Student: The target is small ribosomal subunit protein bS16 from a Planctomycetota bacterium.

Target sequence: MAVRIRLTRYGKKNRSYSRVAVFDSRSRRDGRYLECLGGYDPLVKDPAKKLTVNVERLQHWVRHGARPTPNLEKILEHCGVSLQSPPPAKAAPVKPSAKK

Starting antibody Fv, numbered sequentially along each chain: VH: QVQLQQPGAELVKPGASVKMSCKASGYTFIYYDITWVKQRPGQGLEWIGDIWPLFGETNYNEKFKSKATLTVDTSSSTAYMQLRSLTSEDSAVYYCARDYTGPSSSDESENYWGQGTSVTVSS VL: DIVLTQSPVSLAVSLGQRATISCRASESVTKGRYIFVYWYQQKPGQAPKLLIYRASNLASGIPARFSGSGSRTDFTLTIHPVEADDVATYYCQQDTIHSVTFGGGTKLEIK

Predicted starting complex, target first:
């Protein structure tokens, strides 16, 4: 399933801010989103405060093949949000196939 | 566990205002809209409006735009509704409810309402 | 605003029989492939309880004897078989992004 993560103005259209949301790429662009991950306000100057996103849910969708739009990727980078989970700081050796 | 706690009752005088709370717990408050609903005794449900806590974005039923004001305090995970210029028509139970995050999320099959605040406007 | 008209206003149904409640919208409530119609049950002194989301999907913890159907403007809640615990008022709701409305309600009683 092709899934995009993008900005959308869900609800009233006269606001500066947007929802950060997941869409099925086969849906119409003005279709309803699959999940809302947070919000973005371009008028806020502090990069740490422009974007509020559920990072765990964002990274979950990205791991499962979702792609942010190029514009959203630039915003995520500017605001310091990683698309990938960091590796565990102290990963212990694990038996191969412990659960297989 | 998701909970929305509302005060049980408010007794107020005509012409006054009342501000009631809806305290959310058990989930991340800023990701879910809060919807407010009115029900007069023996009557149906009326949508008052909703608020998205992250930015305080509100949508109102036109009937209630001059009556109700919705706000949030994200630091306390609490939504508020203020009713002004109270009349006997405002005597009702007022519910808050958590909306869902989206049609493909697991939360749409679940629905969480407060138990309601009974407002009585005494003559 | 989209007006939802429920019928009947009240009905009495024998235990074990079928109850059918209608909700008609003044304009289409279908947006793309999604239908934004919801059904709630309300017992006296209690908050409404979600039964059906998106016209036909059973909410978490709701028995399969509840079902919903319909499209565009005509929607139906069906309860089969009716049990004593089903005595309540039932409401349809639409939520098409820019407005939310409820039907006038239908009281179900046991005959």
């Amino acid at each position: 399933m092709a899934v995009r993560i993008r900005l959308t103005r869900y609800g009233k259209k006269n606001r500066s801010y947007s929802r950060v949301a997941v869409f099925d790429s086969r849906s119409r662009r003005d279709g309803r989103y699959l999940e809302c991950l947070g919000g973005y306000d371009p008028l806020v100057k502090d990069p740490a405060k422009k974007l509020t996103v559920n990072v765990e849910r964002l990274q979950h969708w990205v791991r499962h093949g979702a792609r942010p739009t190029p514009n959203l990727e630039k915003i995520l980078e500017h605001c310091g949000v990683s698309l990938q989970s960091p590796p565990p700081a102290k990963a212990a050796p694990v038996k191969p196939s412990a659960k297989k | 566990q998701v909970q929305l706690q509302q005060p049980g009752a408010e007794l107020v005088k005509p012409g006054a205002s009342v501000k009631m709370s809806c305290k959310a717990s058990g989930y991340t408050f800023i990701y879910y809209d809060i919807t407010w609903v009115k029900q007069r005794p023996g009557q149906g449900l009326e949508w008052i409006g909703d608020i998205w806590p992250l930015f305080g974005e509100t949508n109102y039923n036109e009937k209630f735009k001059s009556k109700a004001t919705l706000t949030v305090d994200t630091s306390s995970s609490t939504a508020y509704m203020q009713l002004r210029s109270l009349t006997s028509e405002d005597s009702a139970v007022y519910y808050c409810a958590r909306d869902y995050t989206g049609p493909s999320s697991s939360d749409e099959s679940e629905n969480y309402w407060g138990q309601g605040t009974s407002v009585t406007v005494s003559s | 605003d989209i007006v939802l008209t429920q019928s009947p206003v009240s009905l009495a149904v024998s235990l074990g029989q079928r109850a059918t409640i209608s909700c008609r919208a003044s304009e289409s409530v279908t947006k793309g492939r999604y239908i934004f119609v919801y059904w709630y049950q309300q017992k006296p002194g209690q908050a409404p309880k979600l039964l059906i989301y998106r016209a036909s999907n059973l909410a978490s913890g709701i028995p399969a004897r509840f079902s919903g159907s319909g499209s565009r403007t005509d929607f139906t809640l069906t309860i089969h078989p009716v049990e004593a615990d089903d005595v309540a008022t039932y409401y349809c709701q639409q939520d098409t992004i820019h407005s939310v409305t409820f039907g006038g309600g239908t009281k179900l009683e046991i005959k």

Tutor: All structures and binding effects here are model predictions, so experiments might show something different.

Student: VH I30 grazes target T52, and VL F36 packs against target R32. Should VH I30V + VL F36M bind worse than the starting design?

Tutor: Yes, it is predicted to bind worse, with no reliable pose, so the start remains the current lead. Methionine may lack the flat face that suits arginine.

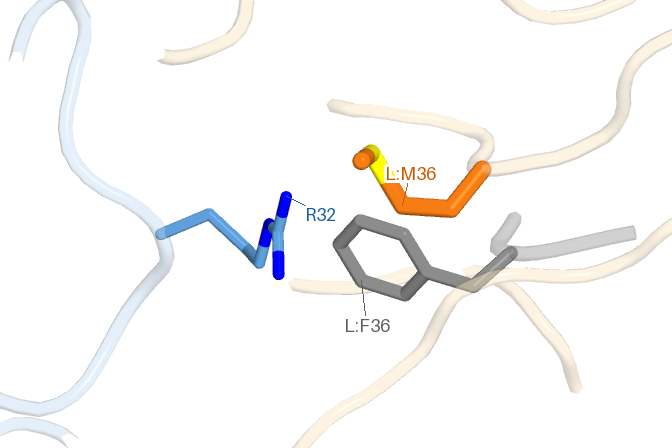
VL F36M beside target R32, with the old side chain gray, the new one orange and target residues blue. Here and below, any dashes link polar atoms that lie close in one sampled model; the discussion ignores those that don't recur across predictions.

Student: VH Y31 lies against target G38, V53 and N54, hydrogen-bonding to the backbone of the last two. VH L54 touches target G39 and T52. Does VH Y31D+L54P weaken binding?

Tutor: It is predicted to, and no dependable pose emerges. Aspartate offers little packing surface, and proline could distort CDR-H2.

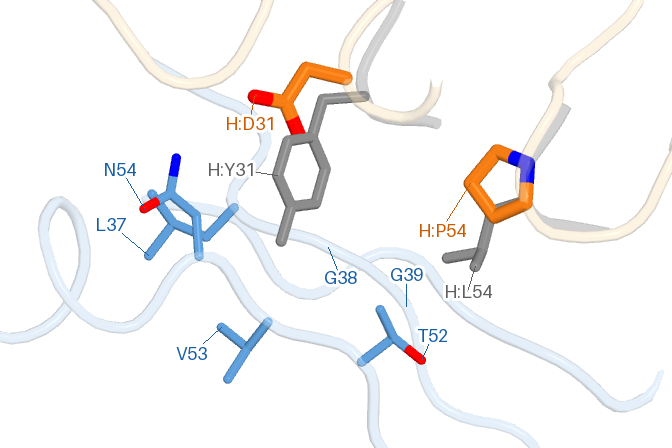
VH Y31D+L54P overlaid on the lead's pose, near target G38, G39 and T52 to N54.

Student: Next to VH L54, VH F55 rests on target Y17, G39 and D41. After VH L54K+F55I, does the binder attach better?

Tutor: No, it is expected to attach less well, with its placement uncertain. The added charge or the lost ring could be responsible.

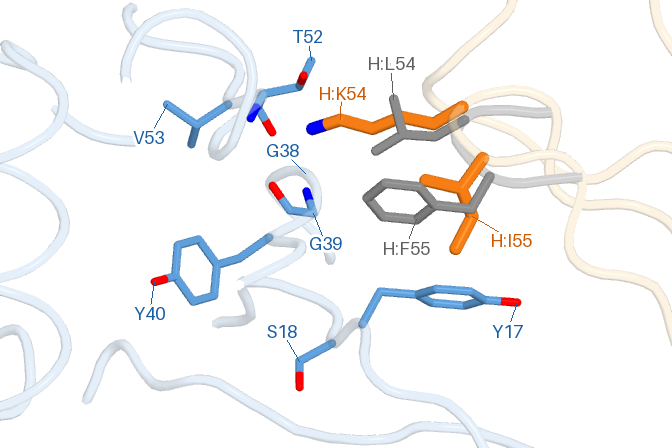
VH L54K+F55I overlaid on the lead's pose, near target Y17, G39 and T52.

Student: VH W52 covers target R19, C36, G38 and G39. Is VH W52L+L54V beneficial, detrimental or neutral?

Tutor: Detrimental in the prediction, leaving no clear pose. Glycines expose flat backbone, which smaller, branched side chains probably cover poorly.

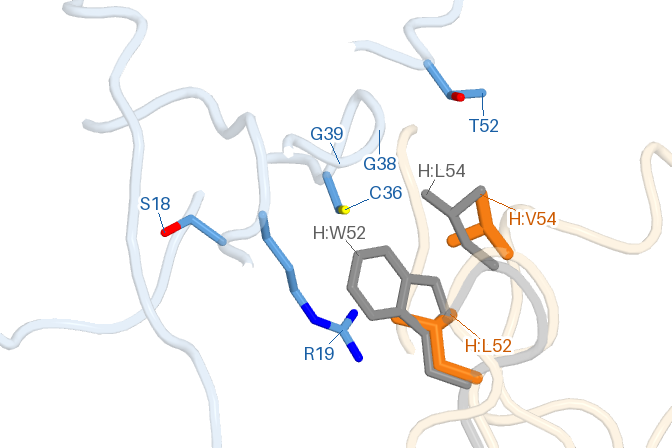
VH W52L+L54V overlaid on the lead's pose, near target R19, C36, G38 and G39.

Student: VH E57 touches target Y17, and VH P103 touches target L34. Does VH E57K+P103N reduce affinity?

Tutor: Yes, predicted affinity falls, and the pose is unresolved. Lysine may suit this basic target poorly, while losing proline could loosen CDR-H3.

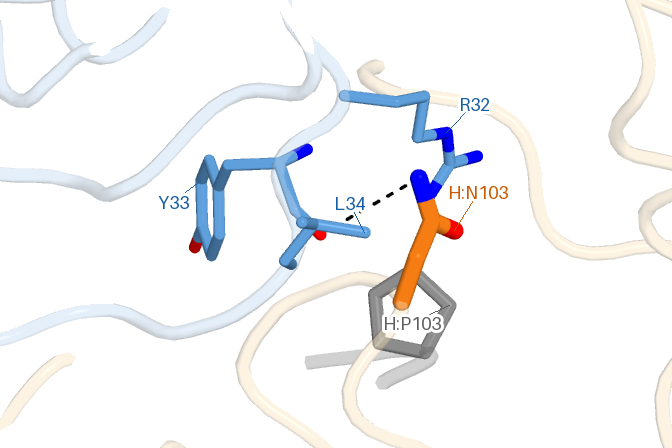
VH P103N beside target R32, Y33 and L34.

Student: VH D33 forms a salt bridge with target R19. Where does VH D33S + VL F36P stand against the current lead?

Tutor: Behind it in predicted binding, without a trustworthy pose. Serine cannot supply the charge, and proline removes the ring beside target R32. Either might matter.

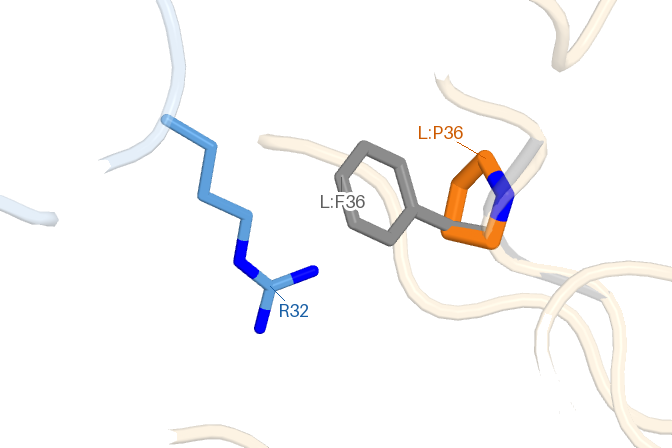
VL F36P overlaid on the lead's pose, near target R32.

Student: VH Y100 packs against and hydrogen-bonds to target R32. Should VH D33G+Y100F bind worse?

Tutor: Yes, the prediction is worse, with no settled pose. Both the acid facing target R19 and the tyrosine hydroxyl go, so their effects cannot be separated.

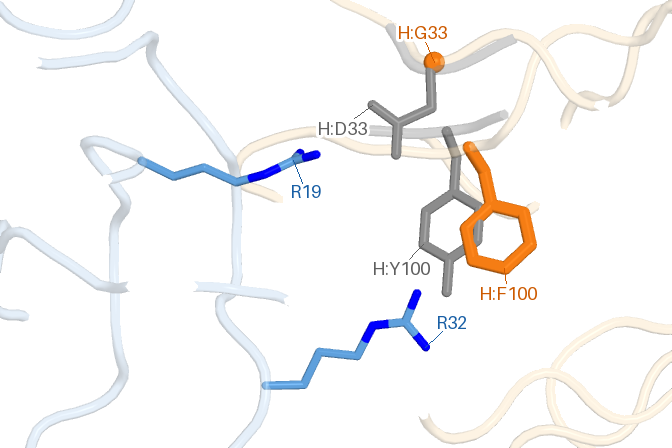
VH D33G+Y100F overlaid on the lead's pose, near target R19 and R32.

Student: VL R33 forms a salt bridge with target D24 but sits near the like-charged target R26. Does VH L54K + VL R33N weaken binding?

Tutor: In the model it does, and the binder has no reliable placement. Any relief from repulsion may be outweighed by losing the salt bridge or the leucine's packing.

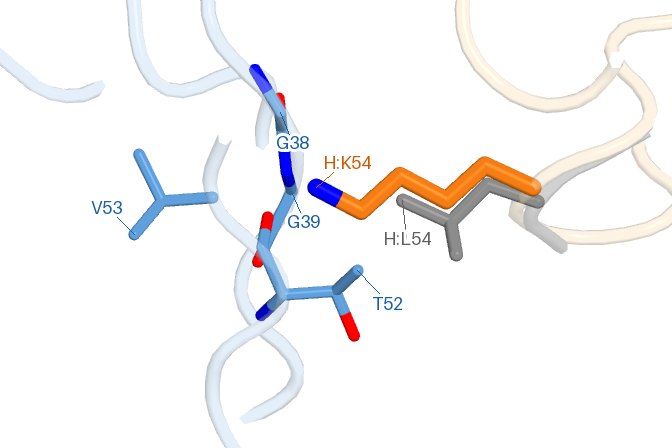
VH L54K overlaid on the lead's pose, near target G39 and T52.

Student: VH S104 has no consistent target contact, unlike VH Y31. Does the binder attach better after VH Y31T+S104G?

Tutor: No, less well by prediction, and the pose is uncertain. Threonine may be too short to replace the ring, and glycine could make CDR-H3 floppier.

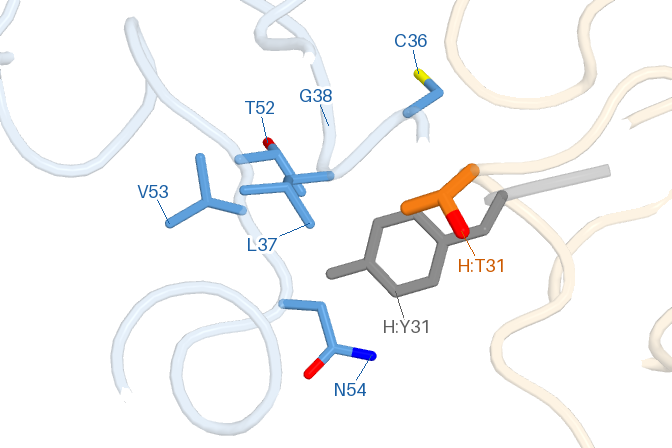
VH Y31T beside target G38, V53 and N54.

Student: VL D95 only brushes target R32, while VH L54 meets target G39 and T52. Which label fits VH L54Y + VL D95G?

Tutor: Detrimental, as computed, with no convincing pose. Tyrosine may crowd the leucine's site, or glycine may unsettle CDR-L3.

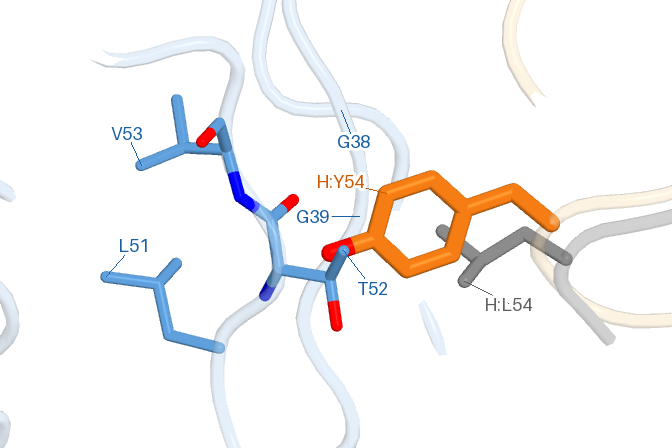
VH L54Y overlaid on the lead's pose, near target G39 and T52.

Student: Returning to VH F55, on target Y17, G39 and D41, and the uncontacted VH S104, does VH F55Y+S104L reduce affinity?

Tutor: No, predicted affinity rises greatly, and this variant becomes the current lead. VH Y55 keeps the same partners, VH L104 makes no lasting contact, and VH P103 leaves target L34. These contacts don't explain the gain, and neither substitution can take sole credit.

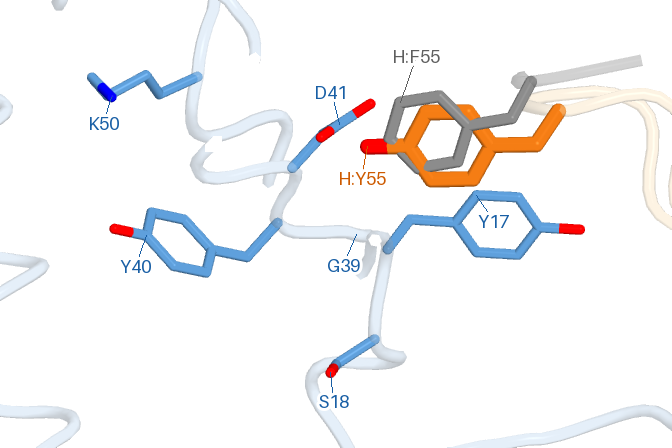
VH F55Y beside target Y17, G39, Y40 and D41.

Student: In this lead, VH E57 touches target Y10 and Y17 and forms a salt bridge with target R19. VL Y34 packs against target D24 and L34. Where does VH E57W + VL Y34V stand?

Tutor: Far behind in predicted binding, with no dependable pose. Losing the acid, as with VH E57K, may hurt, as may shrinking the VL ring.

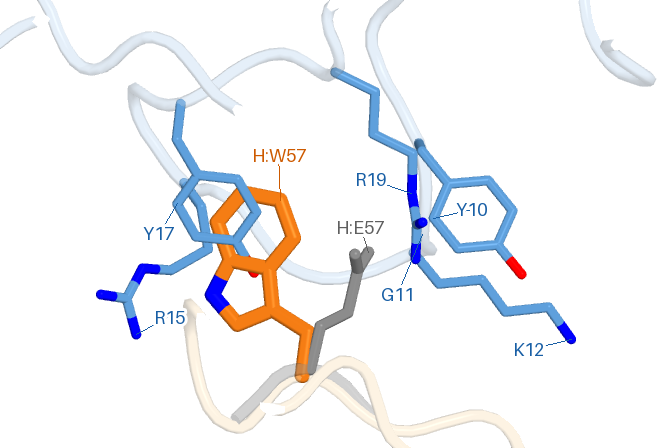
VH E57W overlaid on the lead's pose, near target Y10, Y17 and R19.

Student: VH L54 now touches target T52, and VL D95 packs against target R32 in a salt bridge. Should VH L54S + VL D95R bind worse?

Tutor: Yes, it is expected to bind far worse. Neither new residue holds a contact, and the pose moves. VH Y31 loses target G38, VH W52 trades target C36 for Y10, and VH T101 and P103 gain target C36 and L34, respectively. Serine probably packs too little, and the new arginine may repel target R32.

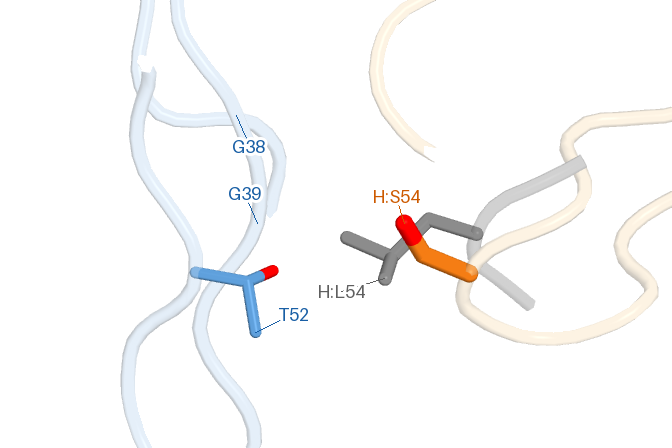
VH L54S beside target G38, G39 and T52.

Student: VH Y100 has no stable contact in the current lead, while VL D95 pairs with target R32. Does VH Y100N + VL D95S weaken binding?

Tutor: No, it strengthens predicted binding and becomes the current lead. VH N100 holds no contact, VL S95 only skims target R32, and VL I97 leaves that arginine. However, VH D33 and D99 gain hydrogen bonds to target Y33, VL Y34 reaches target V3, and VL R33 is no longer close to target R26. The smaller side chains may let their neighbours settle better.

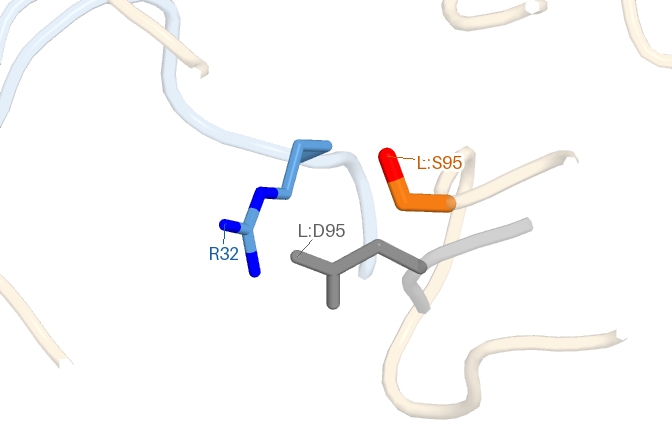
VL D95S beside target R32.

Student: VH S109 makes no regular contact, and VL K31 grazes target R26. Does the binder attach better after VH S109V + VL K31D?

Tutor: No, about as before in the prediction, so the lead stays. VH V109 holds no contact, while VL D31 touches target S27 and G31 and hydrogen-bonds to target S27 and the backbone of R28 and R32. VL R33 gains bonds to target A2 and D24 but nears R26 again. VH Y31, D33 and W52 lose target L37, Y33 and G38, respectively, so gains and losses may cancel.

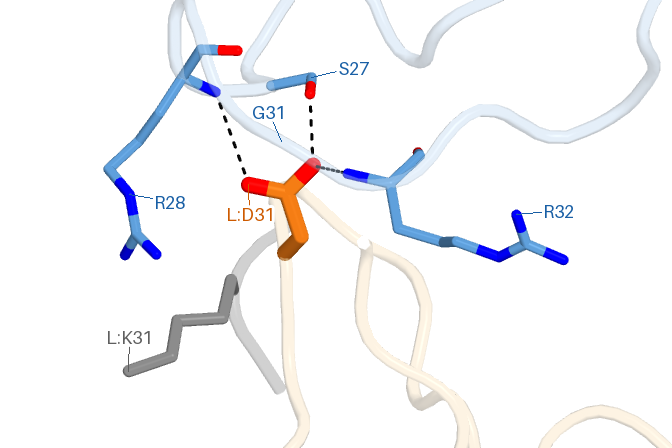
VL K31D beside target S27, R28, G31 and R32.

Student: Which design is best overall?

Tutor: The one carrying VH F55Y+Y100N+S104L + VL D95S, predicted to bind far better than the start, with a confidently modelled interface.

Its sequence: VH: QVQLQQPGAELVKPGASVKMSCKASGYTFIYYDITWVKQRPGQGLEWIGDIWPLYGETNYNEKFKSKATLTVDTSSSTAYMQLRSLTSEDSAVYYCARDNTGPLSSDESENYWGQGTSVTVSS VL: DIVLTQSPVSLAVSLGQRATISCRASESVTKGRYIFVYWYQQKPGQAPKLLIYRASNLASGIPARFSGSGSRTDFTLTIHPVEADDVATYYCQQSTIHSVTFGGGTKLEIK

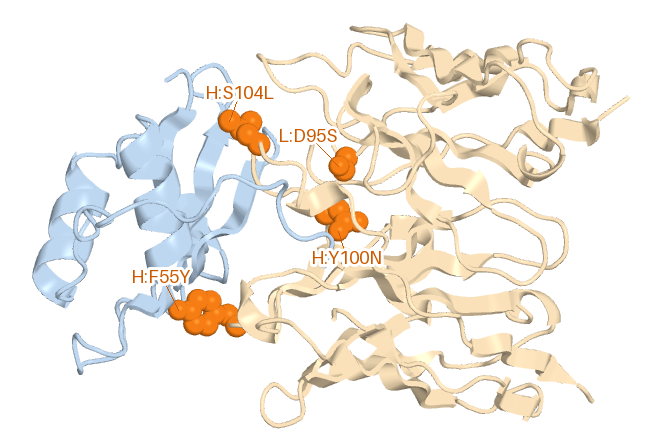
The final complex, with the target pale blue, the binder pale orange and side chains that differ from the start as orange spheres.

Student: What does this target want from a binder?

Tutor: The predictions favor aromatic rings over the target's Y17 to R19 and C36 to D41 stretches, supplied by VH Y31, W52 and Y55, with leucine at VH 54. In the final model, VH Y31 hydrogen-bonds to the backbone of target V53 and N54, and VH Y55 to that of target Y40 and D41. VH L104 now packs against target W61.

They also favor acids, with VH D33 and D99 pairing with target R19 and R32, and VH E57 hydrogen-bonding to target Y17. The rings of VL Y34 and F36 flank target L34, and small polar residues suit VH 100 and VL 95.

The predictions argue against stripping those rings or acids, replacing VH L54, or adding positive charge near target R19 or R32. Since substitutions come in pairs, each single-position preference remains an inference.